Biochemist: The target is a putative toxin-antitoxin system toxin component of the PIN family, from an Omnitrophica bacterium.

Target sequence: MKILFDANVIISGFVSQGYSFDVIKDAASKHEVYCTEYLLKETQKSLSTKFPLSREAINSIINTVKKQFIEGKTANTVEKISRDPKDDQILADAVTNDIDIIITGDKDLLELKNYKGIKIIMPKDYWKL

Starting binder: MKKSKSMKKALDLFKEVAERQNPSLLEQYEKIFEKLSDDFLEWLYEIIKDFDDQKLFDMANTLFILFKQSGGDEEAFKEAIKKYLQ

This is the structural model for those sequences.
Amino acid sequence: MKILFDANVIISGFVSQGYSFDVIKDAASKHEVYCTEYLLKETQKSLSTKFPLSREAINSIINTVKKQFIEGKTANTVEKISRDPKDDQILADAVTNDIDIIITGDKDLLELKNYKGIKIIMPKDYWKL
Amino acid sequence: MKKSKSMKKALDLFKEVAERQNPSLLEQYEKIFEKLSDDFLEWLYEIIKDFDDQKLFDMANTLFILFKQSGGDEEAFKEAIKKYLQ
């Protein structure tokens, strides 16, 4: 399956490790995990601006994501679906890359449940796949 | 494992965010909060109780880093949190 994680799940998995890190690792070994240029930039921006991490720690996380995930395309056309442009971009990127599953903890995305055939689930629901 | 009222209040704020984003966060905070005074936990609760979802998420993933950097010293940890929120 083609899987896209949102930035917050990636950050929590690499920064705090534990459950979401195990989900990311398993998904990357058993499925096709995508990372778009938009998602990578958002992840890097959040790591550098919101967390007390060294530049070296941030670079290590970003390099691991680049190495372990499949490079996806950022969508050129973004439909307004939600109040949050970041959510609209992730949905558009998921459609553009033929993603089967978005894994997120974002309430607004989770409330959609399904978008154009794309399932939207929490990290804890990954193991049900 | 018996939890104080202050500890339970602080943990409950993170519970929903942890369950949606990274369930291990809640267990990590149980271990950290067990080492903290009730006065500290009440102070922390009063700061974070009005955070929106994204701020709770950011805080939930930052506290562990700040606690480790403070060496577990409660006063150093408190100052680190204040500085982070500045």

Structural biologist: All the structures and effects we discuss come from a computational model, so they are plausible predictions that no measurement has confirmed.

Biochemist: The first step is R20Y, in the binder's first helix. What does the arginine touch, and how does tyrosine compare?

Structural biologist: R20 hydrogen-bonds to the backbone of target G105 and lies against G105, K107, L110 and M122, its charge close to that of K107. The mutation is computed to be unfavorable, so R20 stays. Tyrosine touches the same residues but loses the hydrogen bond, which probably matters more than easing the charge repulsion.

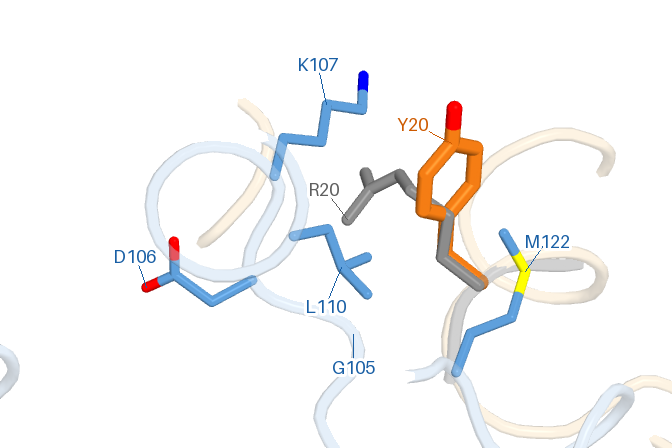
R20Y near target G105, K107, L110 and M122, with the old side chain gray, the new one orange and target residues blue. These views use one predicted model apiece and draw its polar contacts as dashes; the text counts only contacts that most of the models share.

Biochemist: What about I65G, in the binder's fourth helix?

Structural biologist: I65 nestles against target V15, P52 and L53. Predicted affinity falls, and isoleucine is kept. Glycine makes no lasting contact, and binder L66 loses touch with P52. This likely leaves a hydrophobic patch uncovered, and glycine may also weaken the helix.

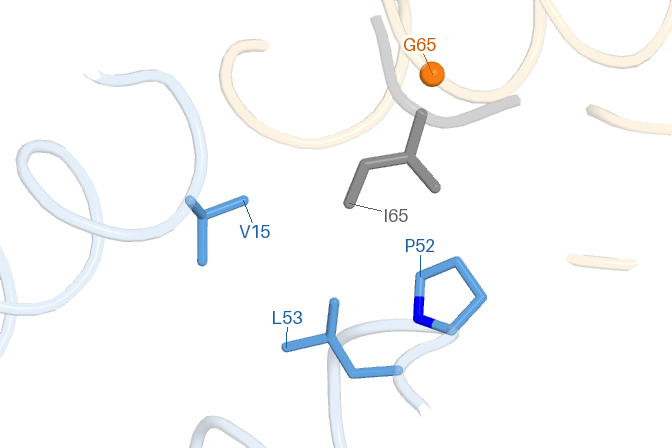
I65G beside target V15, P52 and L53.

Biochemist: And Q21Y, at the end of the binder's first helix?

Structural biologist: Q21 rests on target G105, and its backbone hydrogen-bonds to target S20. The change is predicted to be beneficial and becomes the running best. Tyrosine keeps those contacts, reaches target N8 and V9, and hydrogen-bonds to the backbone of D106. It seems to fill spare room while anchoring its polar tip.

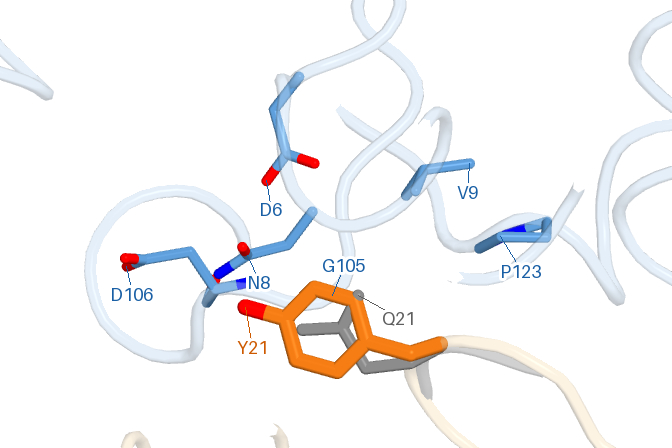
Q21Y among target N8, V9, G105 and D106.

Biochemist: With Y21 in place, what does N22D do in the adjoining binder loop?

Structural biologist: N22 hydrogen-bonds to the backbones of target S12, Q17 and S20, and to the S12 side chain. Aspartate is predicted to be deleterious and is dropped. It bonds instead to target S16 and the Y19 backbone. Unlike asparagine, its side chain cannot donate hydrogen bonds, which probably explains why the original network is lost.

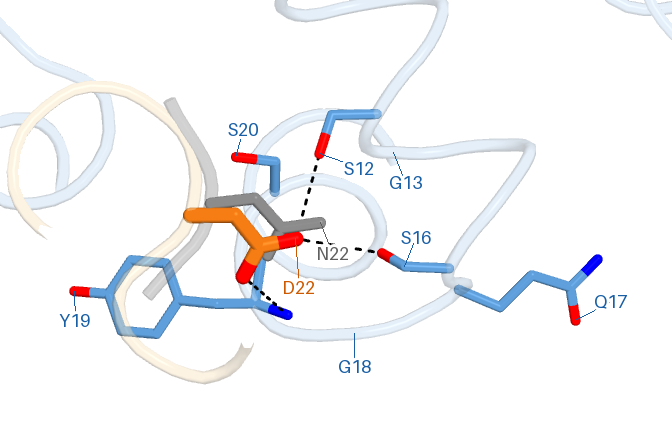
N22D with target S12, S16, Q17, Y19 and S20.

Biochemist: Next is P23Y, where the binder's second helix begins.

Structural biologist: P23 sits against target Y19. With tyrosine, predicted affinity falls, so proline remains. The new ring only grazes Y19, and the binder may also miss proline's rigidity at the start of the helix.

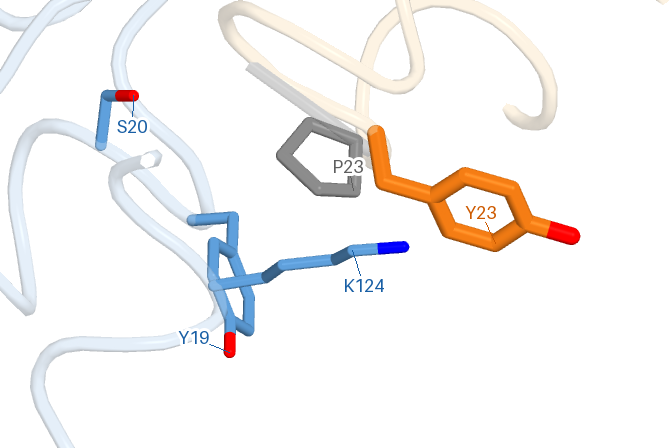
P23Y next to target Y19.

Biochemist: How does Y21F fare?

Structural biologist: Binder Y21 contacts target N8, V9 and G105, and bonds to S20 and the D106 backbone. Removing its hydroxyl is computed to be unfavorable, and Y21 stays. Phenylalanine retains N8, G105 and S20 but loses V9 and the bond to D106. That suggests the hydroxyl both binds and positions the ring.

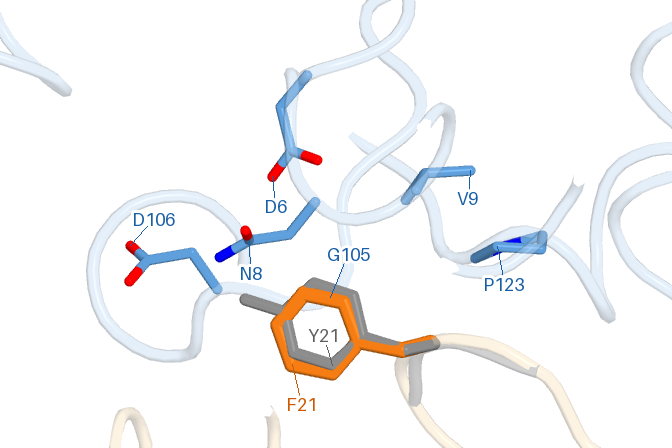
Y21F among target N8, V9, G105 and D106.

Biochemist: And P23F?

Structural biologist: This again replaces the binder proline lying on target Y19. It is predicted to be deleterious and is not kept. Phenylalanine does contact Y19, but binder N22 loses bonds to the target's S12 side chain and Q17 backbone. As both aromatics fare worse, proline's value may lie in shaping this turn.

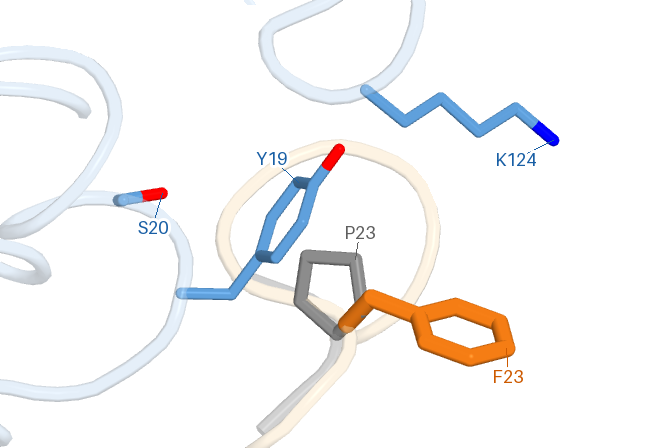
P23F next to target Y19.

Biochemist: What happens with E16Y, in the binder's first helix?

Structural biologist: E16 forms a salt bridge with target K107. Predicted affinity falls, so glutamate stays. Tyrosine finds no stable partner, and binder N22 loses its bonds to target S12. Either the missing bridge or the disturbed loop could be responsible.

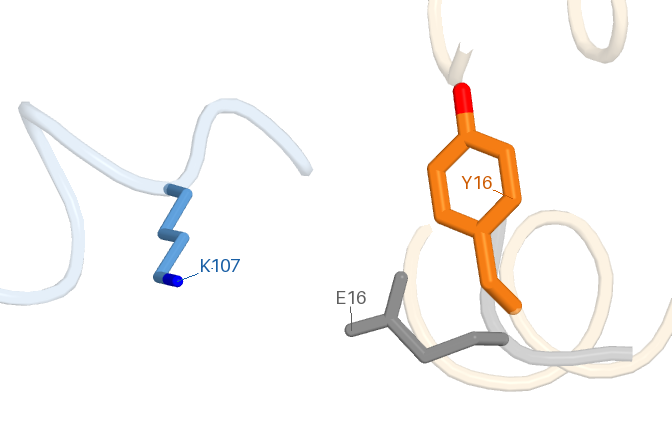
E16Y near target K107.

Biochemist: Then Q28R, in the binder's second helix?

Structural biologist: Q28 hydrogen-bonds to the backbone of target S16. The mutation is predicted to be neutral, leaving the running best unchanged. Arginine makes the same bond, so either long donor seems to serve.

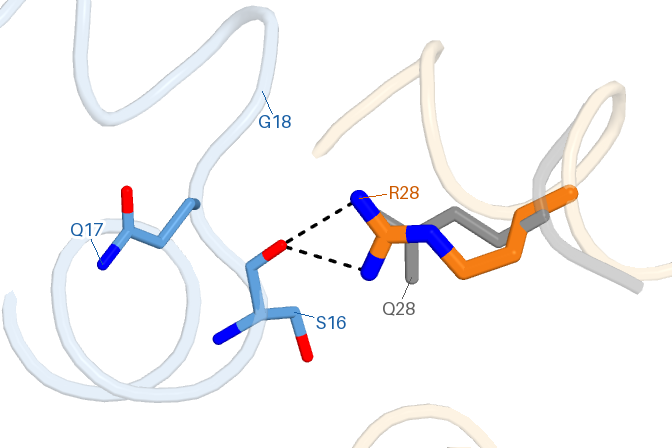
Q28R near target S16, Q17 and G18.

Biochemist: What about Q54V, in the binder's fourth helix?

Structural biologist: Q54 hydrogen-bonds to target N8. Valine is computed to be unfavorable and is set aside. It merely brushes target K50, so a polar interaction is apparently lost with nothing to replace it.

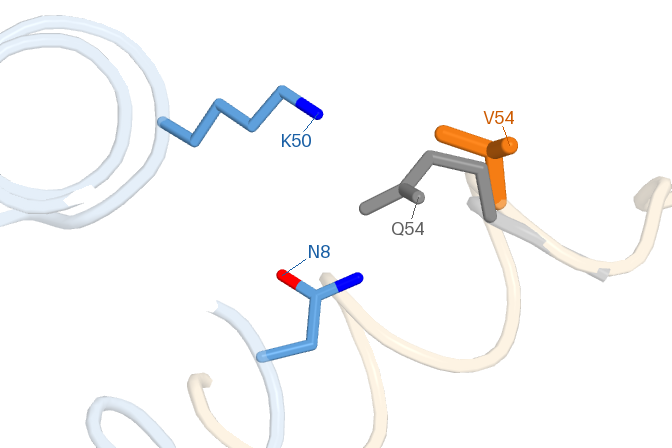
Q54V with target N8 and K50.

Biochemist: Now Y29L, in the binder's second helix.

Structural biologist: Y29 has no persistent contact with the target. Predicted affinity rises, and this becomes the running best. Leucine makes no steady contact either, but binder F64 now meets target V15 and S16, and binder D58 meets F51, while the E16 bridge to K107 disappears. The binder's helices may settle differently, though the contacts don't establish the cause.

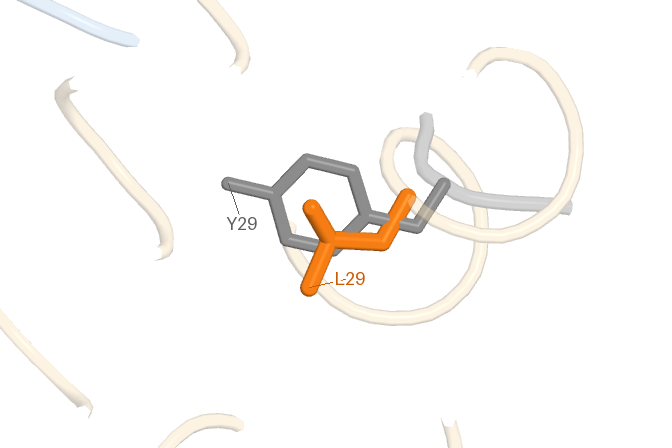
Y29L, with no target residue close enough to be drawn.

Biochemist: On the design carrying Y21 and L29, what does D58V do?

Structural biologist: D58, in the binder's fourth helix, leans on target F51. Predicted affinity is about the same, and aspartate is retained. Valine touches both K50 and F51, so the acidic group seems dispensable here.

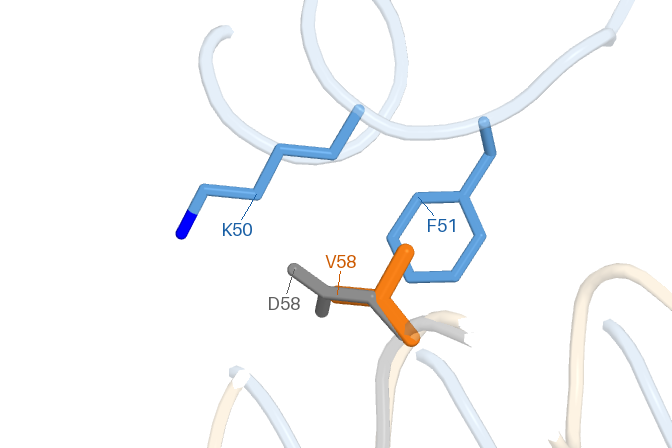
D58V beside target K50 and F51.

Biochemist: And Q54E?

Structural biologist: Binder Q54 still bonds to target N8. The swap is predicted to be neutral and is not carried forward. Glutamate trades that bond for a salt bridge with target K50. Taken with valine, this suggests the position needs a polar partner, and either will do.

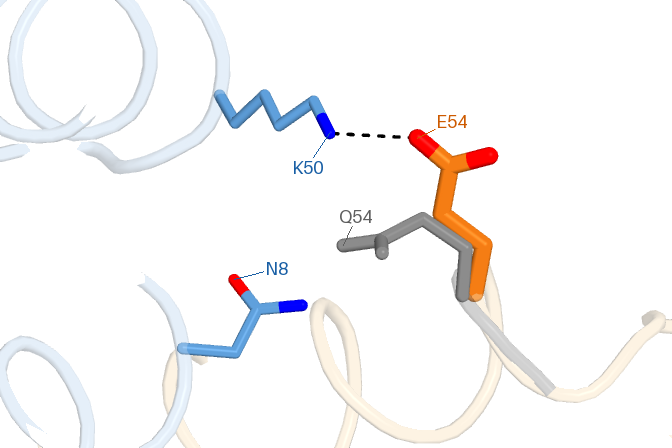
Q54E with target N8 and K50.

Biochemist: How about Q69W, further along that helix?

Structural biologist: In the running best, Q69 hydrogen-bonds to the backbone of target P52. Tryptophan is computed to be strongly unfavorable, so glutamine stays. The ring makes no steady contact, and binder F64 parts from target V15. Beyond the lost bond, its bulk may disturb how the helix sits.

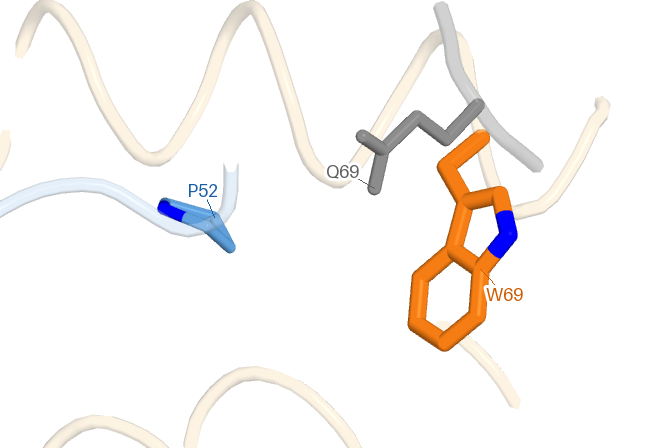
Q69W near target P52.

Biochemist: What does F64I do, in the same helix?

Structural biologist: Binder F64 covers target V15 and S16. Predicted affinity hardly moves, and F64 remains. Isoleucine only skims S16, while binder D58 gains a salt bridge to target K50. Either that compensates, or the ring's contacts contribute little.

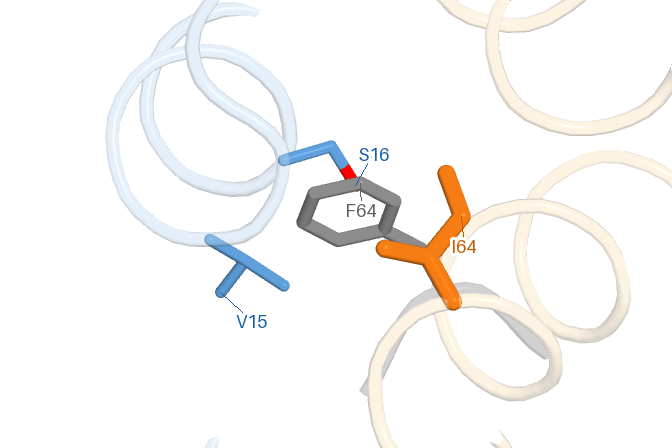
F64I beside target V15 and S16.

Biochemist: And N61L, a turn earlier?

Structural biologist: Binder N61 hydrogen-bonds to target S12 and S16 and presses against S12 and F51. Leucine is predicted to be neutral, so the running best stands. It fits against target I11, S12 and F51, and hydrophobic contact plausibly offsets the lost bonds.

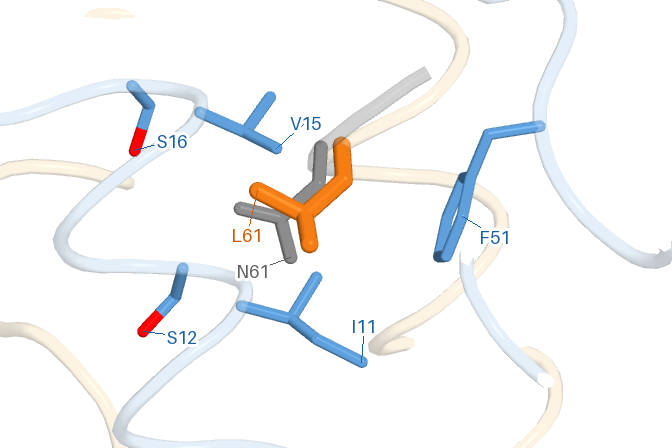
N61L among target I11, S12, S16 and F51.

Biochemist: What about L66V, also in the binder's fourth helix?

Structural biologist: L66 rests on target P52. Predicted affinity is essentially unchanged, and leucine is kept. Valine scarcely reaches P52, and binder Y84 loses its bond to the target's K50 backbone, while binder D58 gains a salt bridge with K50. These small changes may cancel.

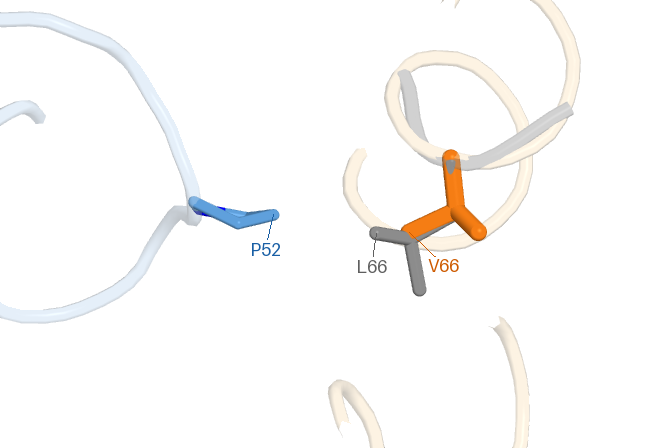
L66V next to target P52.

Biochemist: Which design is best overall?

Structural biologist: The one carrying Q21Y and Y29L. It is computed to be far more favorable than the start, and its interface is predicted with confidence.

Final binder: MKKSKSMKKALDLFKEVAERYNPSLLEQLEKIFEKLSDDFLEWLYEIIKDFDDQKLFDMANTLFILFKQSGGDEEAFKEAIKKYLQ

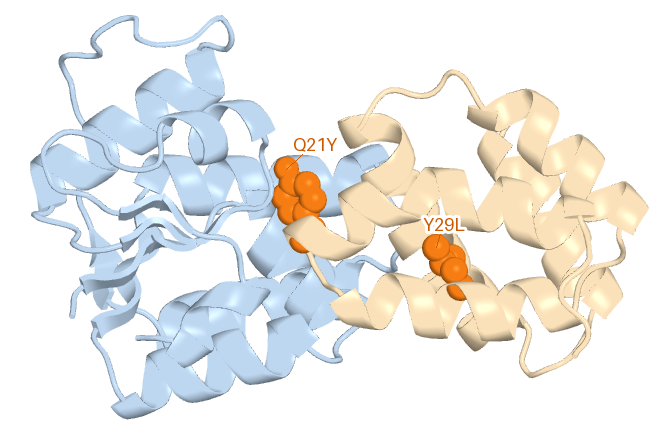
The final complex, with the target pale blue, the binder pale orange and side chains that differ from the start as orange spheres.

Biochemist: So what does this target want from a binder?

Structural biologist: The predictions favor two anchoring regions. One is binder positions 20 to 23: arginine bonding to the target's G105 backbone, tyrosine reaching N8, V9 and the D106 backbone, asparagine donating hydrogen bonds to the target backbone around S12 to S20, and proline against Y19. The other is the binder's fourth helix, with a polar residue at 54 for target N8 or K50, a hydrophobic one at 65 for V15, P52 and L53, and glutamine at 69 for the P52 backbone. Away from the interface, leucine is favored over tyrosine at 29.

Binder positions 28, 58, 61, 64 and 66 tolerate the substitutions tried. The predictions argue against aromatics in place of binder E16, R20, P23 and especially Q69, and against aspartate at 22, valine at 54, glycine at 65 or losing the hydroxyl at 21. Among the changes tried, an added ring is favored only where it both fits against the target and makes a new hydrogen bond.